# Substitutions in a minibinder against a fungal DRBM domain-containing protein

The target is a DRBM domain-containing protein from Agaricomycetidae, and the sequence used here may be just one domain of it.

Target sequence: MSSLNHPRTLLNNALQPMYGAAVHDHVRWEVYSQGPSNATTWYATIYIDDQNFGYASAPTRGAAQDAAAQQAYEHLKREKSTQSDL

Starting minibinder, 68 residues: SWYVEDNIITVENPDGGSIIFPATPKTLRIIRRDLRRAEAAGALPGRIEMLRVAKESLEEYLRRKAAQ

The predicted pose of the binder on its target:
């Protein structure tokens, strides 16, 4: 049902064929929090080649990043599948 | 505070925000542009502060690297 694999690992593996060893040069993370320290919301955005591929919020930094990475992975999968089908 | 591993800089600002990005002059240009846009658009204070600290940290890293 839901993926329990490491979302950032899944994303890196999907990016490897596109960029090889240079994957890190094409990926930028923006992670920040908002709200008081005992009720903080974390926001994470991942850019691939300066395009927003995932955006999420969560109670912890790690959860926000994992969710954004999962979105980026699914985004890449949908684009690849669409191109292959047509 | 900030640190660099494998040409990736991690910046943690005192307000709890953080940003992770390639430690390159190209990224500095992007951050400067995004900060100008965020300030002009009145973005969330947490994002503006994250971008300011990221800009200052990357400028310092690149200055130190150039001095090596």
């Amino acid at each position: 049902m839901s993926s329990l694999n490491h979302p950032r690992t899944l994303l890196n593996n999907a990016l490897q064929p596109m960029y090889g060893a240079a994957v890190h040069d094409h990926v930028r993370w923006e992670v920040y929090s908002q709200g008081p320290s005992n009720a903080t919301t974390w926001y994470a955005t991942i850019y691939i080649d300066d395009q927003n591929f995932g955006y999420a919020s969560a109670p912890t930094r790690g959860a926000a990043q994992d969710a954004a990475a999962q979105q980026a992975y699914e985004h890449l999968k949908r684009e690849k599948s669409t191109q292959s089908d047509l | 505070s900030w640190y660099v591993e494998d040409n990736i800089i991690t910046v943690e600002n005192p307000d709890g925000g953080s940003i992770i990005f390639p430690a390159t002059p190209k990224t500095l240009r992007i951050i400067r542009r995004d900060l100008r846009r965020a300030e002009a658009a009145g973005a969330l204070p947490g994002r503006i502060e994250m971008l300011r600290v990221a800009k200052e940290s990357l400028e310092e890293y690149l200055r130190r690297k150039a001095a090596q």

The site centres on a target strand running from Val27 to Gln34, with helix residues His24, Asp25 and Arg61 and loop residue Asp50 nearby. The binder's third strand pairs with that strand through backbone hydrogen bonds, and its two helices add side-chain contacts. All structures and outcomes here come from computation, not from measurement.

Each mutant is made from, and compared with, the best design so far, called the working design. Substitutions are always in the binder.

## 1. Arg47Tyr

The first mutant is Arg47Tyr. Predicted call: greatly reduces binding. Arg47, on the binder's second helix, forms a salt bridge with target Glu30 and rests against target Tyr32. With tyrosine there, no reliable complex emerges. A neutral, rigid ring is probably a poor stand-in for a flexible, positively charged chain.

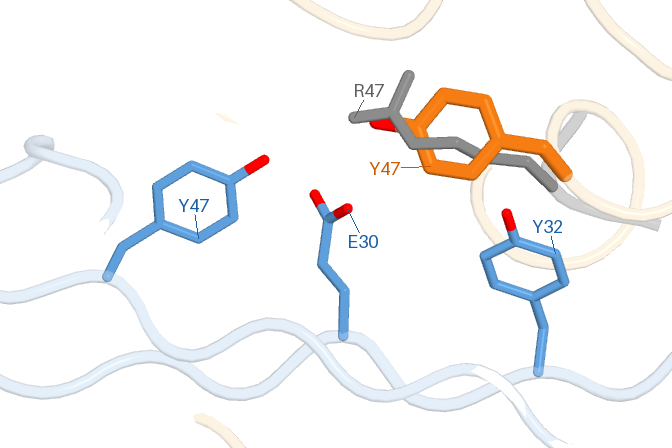
Arg47Tyr overlaid on the earlier pose, with the old side chain in gray, the new one in orange, and target Glu30, Tyr32 and Tyr47 in blue. Dashes in these pictures mark polar contacts in a single prediction; only those that persist from model to model count as bonds in the text.

## 2. Phe21Leu

After Phe21Leu, the predicted affinity is much lower. Phe21 sits on the binder's third strand and lies against target Arg28, whereas the leucine mutant cannot be placed with confidence. Aromatic rings can stack on arginine as leucine cannot, but this result alone does not show that the ring is needed.

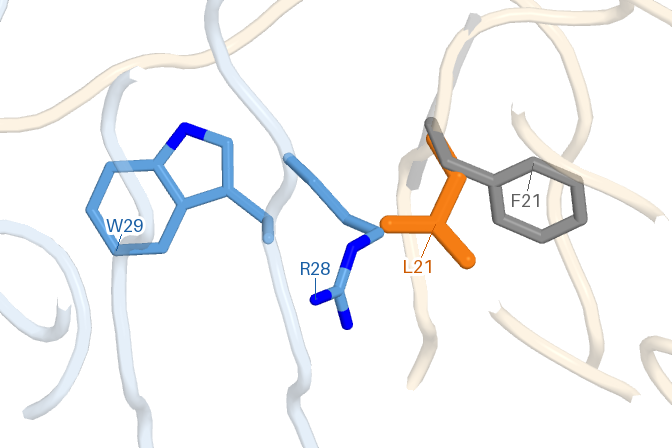
Phe21Leu superimposed on the earlier pose, beside target Arg28 and Trp29.

## 3. Asp15Asn and Ile19Val

Summing up Asp15Asn with Ile19Val in a word, the prediction is better. In a binder loop, Asp15 grazes target Ser33, and Asn15 grazes both Ser33 and Trp42. On the third strand, Val19 leans on target Glu30 just as isoleucine does. The pair removes a negative charge and trims a side chain while keeping its strand-friendly branching, but neither change can be credited alone. Both enter the working design.

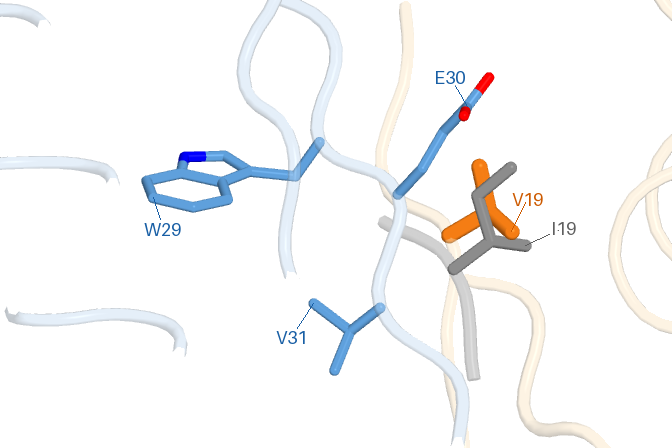
Ile19Val with target Trp29, Glu30 and Val31.

## 4. Gly16Met

The model estimates that Gly16Met diminishes binding. Gly16, at the start of the binder's third strand, hydrogen-bonds through its backbone to target Arg61. Met16 instead pairs with the backbone of target Ser33. Glycine may permit a local shape that suits Arg61, and the replacement bond apparently does not compensate. Gly16 stays.

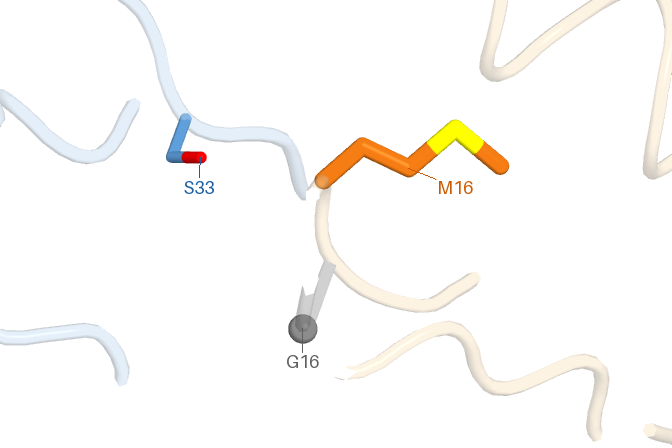
Gly16Met near target Ser33, with the old binder laid onto the new pose.

## 5. Arg47Val

In silico, Arg47Val should lower affinity sharply. Arginine reaches both Glu30 and Tyr32 on the target, while the valine mutant has no dependable bound arrangement. Valine is short, uncharged and less comfortable in a helix. Since bulky tyrosine also fares badly, size alone seems not to be what this position needs.

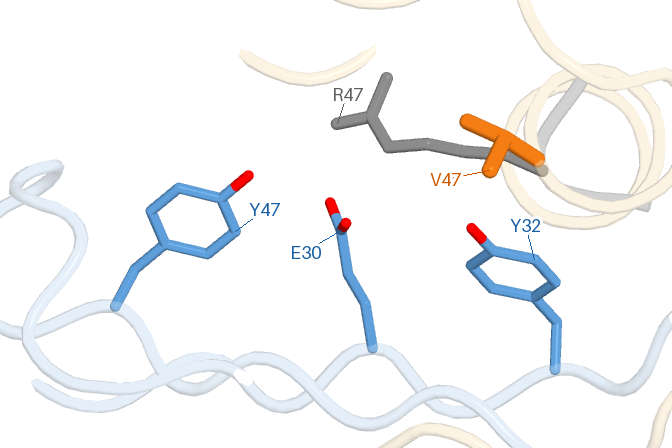
Arg47Val on the earlier pose, with target Glu30, Tyr32 and Tyr47.

## 6. Asp34Thr

This entry looks at Asp34Thr. Predicted call: binding falls a long way. Asp34, on the binder's first helix, makes a salt bridge with target Arg28 but also sits near the like charge of target Glu30. Threonine would remove both the attraction and the repulsion, and the mutant's placement becomes uncertain. The salt bridge may be worth more than the repulsion costs, though threonine could also weaken the helix.

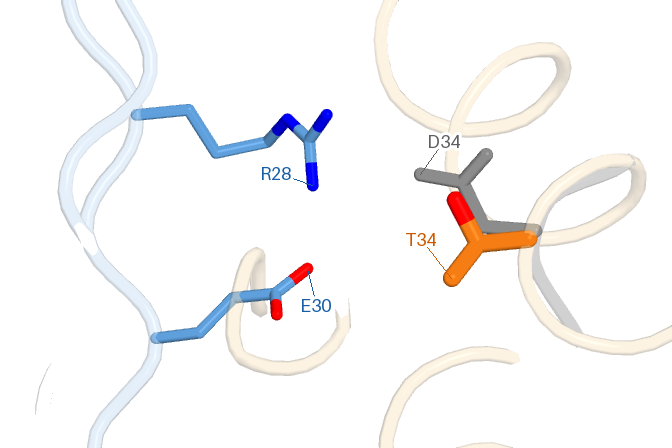
Asp34Thr overlaid on the earlier pose, near target Arg28 and Glu30.

## 7. Ile30Lys and Met50Val

After Ile30Lys and Met50Val, the modelled affinity is far lower. Ile30, on the binder's first helix, only brushes target Arg28 and Asp50. Met50, on the second, lies across target Glu30, Val31 and Tyr32. The mutant yields no trustworthy complex. Shortening the methionine is a plausible cause, but its effect cannot be separated from that of the new lysine.

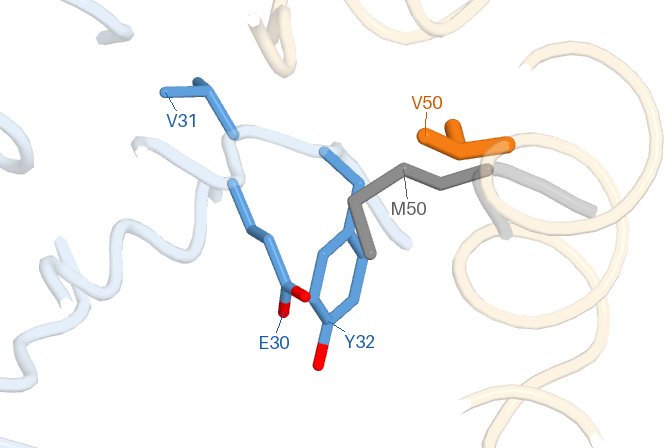
Met50Val set on the earlier pose, with target Glu30, Val31 and Tyr32.

## 8. Pro45Ser and Gly46Val

For Pro45Ser with Gly46Val, the one-word prediction is worse. At the start of the binder's second helix, Pro45 lightly touches target Gln34 and the Gly46 backbone hydrogen-bonds to it. Neither replacement keeps a steady contact. Elsewhere, binder Ile20 gains packing against target Trp29, but binder Val19 and Leu44 lose theirs against target Glu30 and Tyr43, respectively. These scattered changes suggest that altering the helix start shifts how the binder sits.

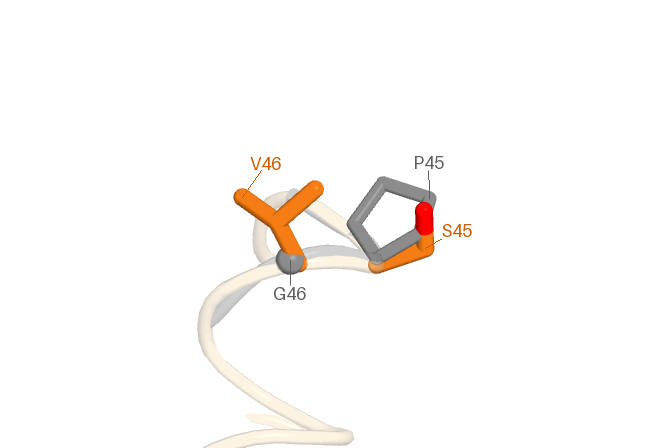
Gly46Val and Pro45Ser, with the old binder laid onto the new pose and no target residue near enough to draw.

## 9. Arg33Tyr and Pro45Ala

The model estimates that Arg33Tyr with Pro45Ala severely weakens binding. Arg33, on the binder's first helix, has no lasting contact with the target, and binder Pro45 only skims target Gln34. Even so, the mutant cannot be positioned reliably. The contacts do not explain this loss.

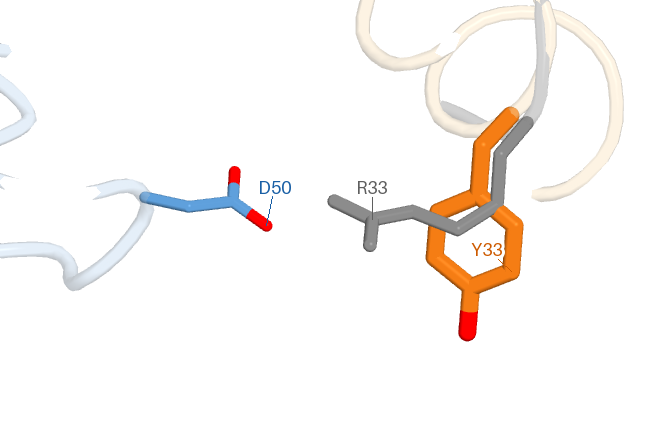
Arg33Tyr superimposed on the earlier pose, near target Asp50.

## 10. Asn15Ser and Met50Glu

In silico, Asn15Ser with Met50Glu should cut affinity substantially. Binder Asn15 has only glancing contact with target Ser33 and Trp42, while binder Met50 covers target Glu30, Val31 and Tyr32. No convincing complex is found for the mutant. Glutamate would put a negative charge beside target Glu30, a likely penalty, although the serine may contribute too.

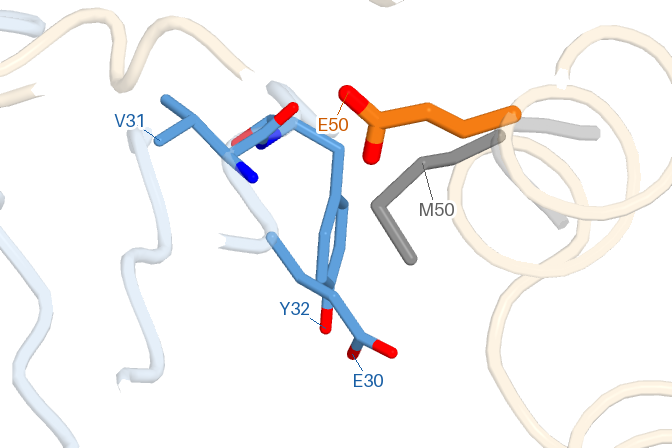
Met50Glu on the earlier pose, facing target Glu30, Val31 and Tyr32.

## 11. Gly17Leu

Next is Gly17Leu. Predicted call: strongly reduces binding. Gly17, on the binder's third strand, is just within reach of target Val31, Tyr32, Trp42 and Arg61. With leucine, the binding geometry is unresolved. A glycine with such close neighbours probably marks a spot with little room for a side chain.

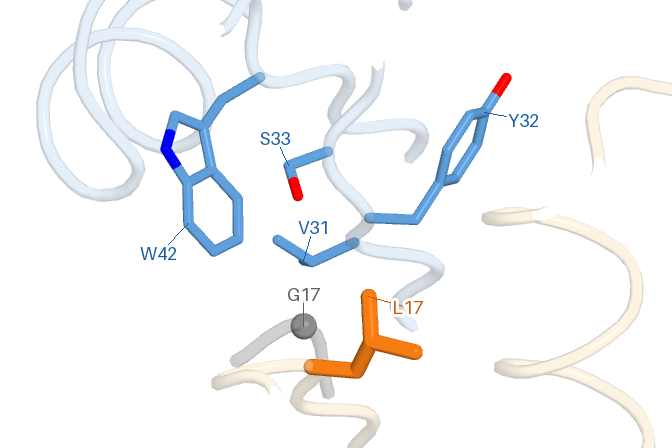
Gly17Leu among target Val31, Tyr32, Ser33 and Trp42.

## 12. Asn13Leu

After Asn13Leu, the predicted affinity is much higher. Asn13, on the binder's second strand, scarcely reaches target Val31, whereas Leu13 settles against target Tyr32. A nonpolar side chain plausibly suits this surface better than an amide, which is costly to bury without hydrogen-bond partners. Leu13 joins the working design.

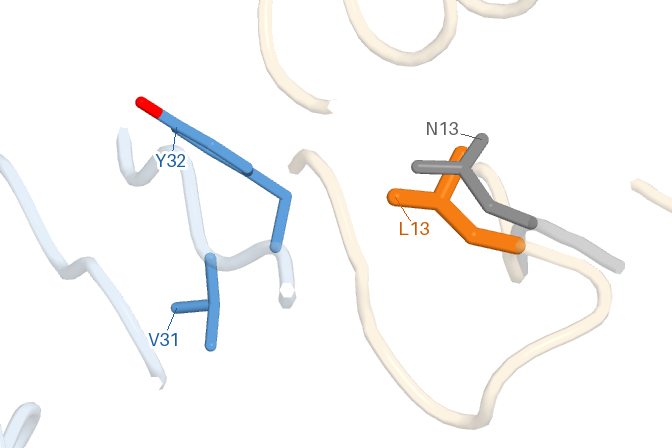
Asn13Leu beside target Val31 and Tyr32.

## 13. Ser18His and Ile20His

Put briefly, Ser18His with Ile20His is predicted to be far worse. These third-strand binder residues make the backbone pairing, Ser18 with target Val31 and Ile20 with target Trp29. Ser18 also hydrogen-bonds to target Arg61. The double mutant has no well-defined place on the target. Histidine can make the same backbone bonds, so the rings themselves may disturb the pairing, at either position or both.

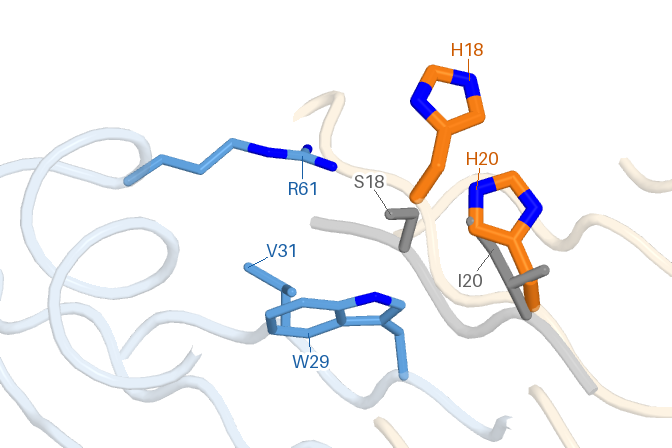
Ile20His and Ser18His overlaid on the earlier pose, with target Trp29, Val31 and Arg61.

## 14. Met50Gln

The model estimates that Met50Gln greatly diminishes binding. In the working design, binder Met50 rests on target Glu30 and Tyr32, and with glutamine the complex is no longer confidently modelled. This mutant tests the position on its own. Glutamine has similar length but a polar tip, which suggests a need for both reach and nonpolar character. The paired mutants carrying valine and glutamate fit that reading.

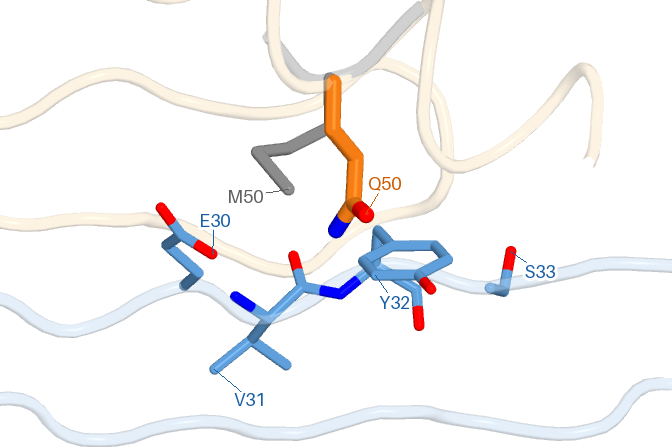
Met50Gln on the earlier pose, alongside target Glu30, Val31, Tyr32 and Ser33.

## 15. Ser18Asp

In silico, Ser18Asp should leave affinity about the same. Binder Asp18 keeps the backbone bond to target Val31 and turns the hydrogen bond with target Arg61 into a salt bridge. The added attraction may be offset by the cost of stripping water from the charges. The working design keeps Ser18.

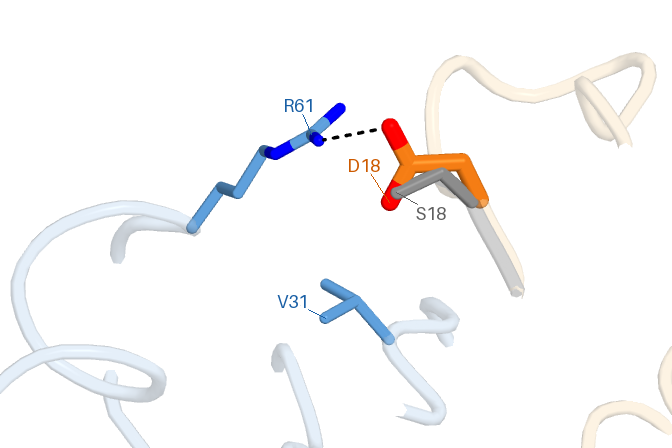
Ser18Asp with target Val31 and Arg61.

## 16. Ile30Val and Arg47Val

This mutant combines Ile30Val and Arg47Val. Predicted call: much weaker binding. Binder Ile30 has marginal contact with target Arg28 and Asp50. Binder Arg47 now lies against target Tyr32 without its earlier salt bridge. The mutant gives no reliable bound structure. Arg47Val alone is very damaging in mutant 5 and could account for this, leaving the effect of Ile30Val unknown.

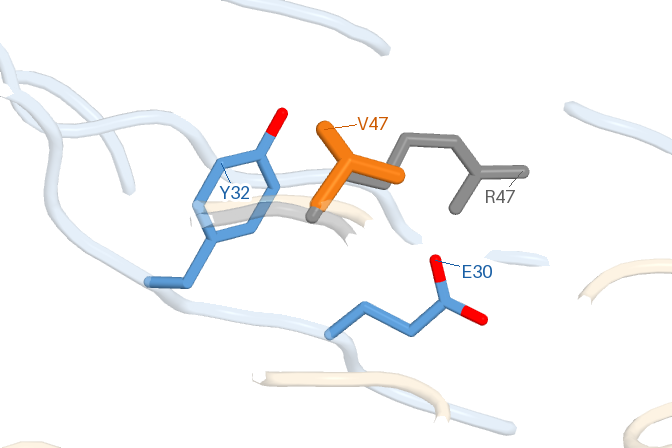
Arg47Val superimposed on the earlier pose, near target Glu30 and Tyr32.

## 17. Phe21Gly

After Phe21Gly, the computed affinity is higher. The ring's packing against target Arg28 gives way to faint contact with target Val27 and Arg28. Meanwhile, binder Met50 regains packing against target Val31, and binder Leu13 loses its packing against target Tyr32.

The ring is thus dispensable here, so its loss is an unconvincing explanation for Phe21Leu. Perhaps branched leucine fits awkwardly while glycine lets the binder resettle, although the two are tested in different backgrounds. Gly21 is carried forward.

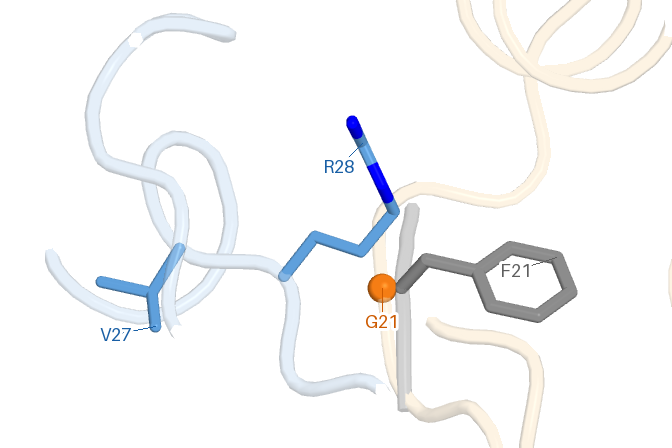
Phe21Gly next to target Val27 and Arg28.

## 18. Arg47Ile

In short, the prediction for Arg47Ile is much worse. Binder Arg47 leans on target Tyr32, and isoleucine leaves the binder without a credible placement. Tyrosine, valine and isoleucine all fare badly here, and arginine matters even when no salt bridge is modelled. Its long chain and positive charge may together suit the target's ring and the acidic Glu30 nearby.

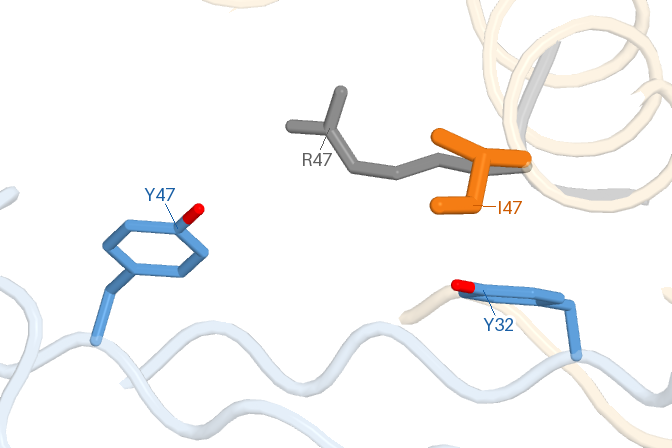
Arg47Ile laid onto the earlier pose, with target Tyr32 and Tyr47.

## 19. Leu51Val

The model estimates that Leu51Val sharply weakens binding. Leu51, on the binder's second helix, hardly meets target Glu30, yet the valine mutant's bound position is uncertain. So slight a contact does not explain the result. Valine may instead unsettle the helix that presents binder Arg47 and Met50.

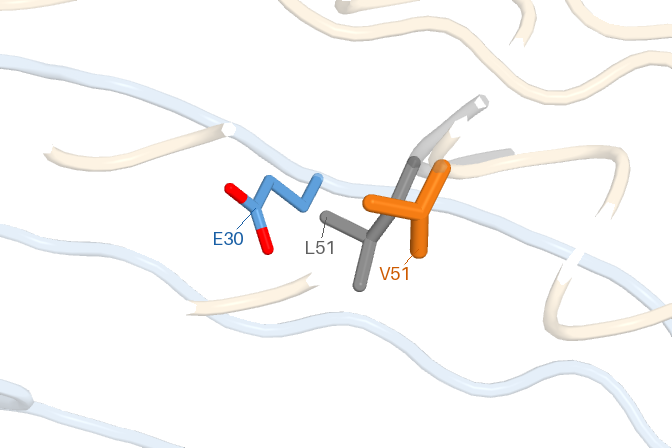
Leu51Val on the earlier pose, close to target Glu30.

## The top-ranked design

Mutant 17 ranks best, carrying Asn13Leu, Asp15Asn, Ile19Val and Phe21Gly. Its predicted binding is far better than that of the starting design, and its interface is modelled with confidence.

Final sequence: SWYVEDNIITVELPNGGSVIGPATPKTLRIIRRDLRRAEAAGALPGRIEMLRVAKESLEEYLRRKAAQ

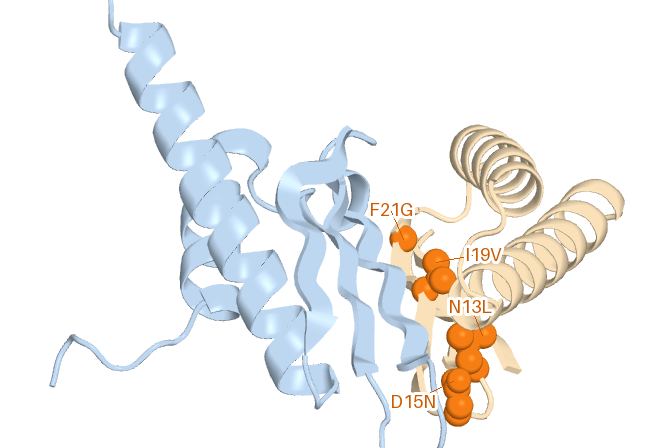
The whole final complex, with the target in pale blue, the binder in pale orange, and side chains that differ from the start as orange spheres.

## What this target wants from a binder

The predictions favor a binder strand paired with the target's, with positions 18 and 20 bonding to the backbones of target Val31 and Trp29. Serine or aspartate at 18 also engages target Arg61, and the best design keeps isoleucine at 20. Binder Val19 lies against target Glu30 and binder Asn15 hydrogen-bonds to target Ser33, though these two are supported only as a pair. Glycine is preferred to the alternatives tried at binder positions 16, 17 and 21. Leucine is strongly favored over asparagine at 13, even though its packing against target Tyr32 does not persist.

On the binder's helices, the predictions favor long, positive Arg47 against target Tyr32 and flexible, nonpolar Met50 across target Glu30, Val31 and Tyr32. They also favor keeping binder Leu51, the Pro45 and Gly46 pair by target Gln34, and binder Asp34, although its salt bridge is absent from the final model. Around this core, binder Ile8 and Pro22 meet target His24 and Asp25, binder Lys26 and Ile30 meet target Asp50, and binder Leu44 meets target Gln34 and Tyr43. None of these outer positions is tested alone.

The binder changes predicted to do harm are bulk at 16 or 17, histidines at 18 and 20 together, leucine at 21, threonine at 34, tyrosine or a branched hydrophobic residue at 47, a polar side chain at 50, and valine at 51. Residues that hardly contact the target are not necessarily free to change.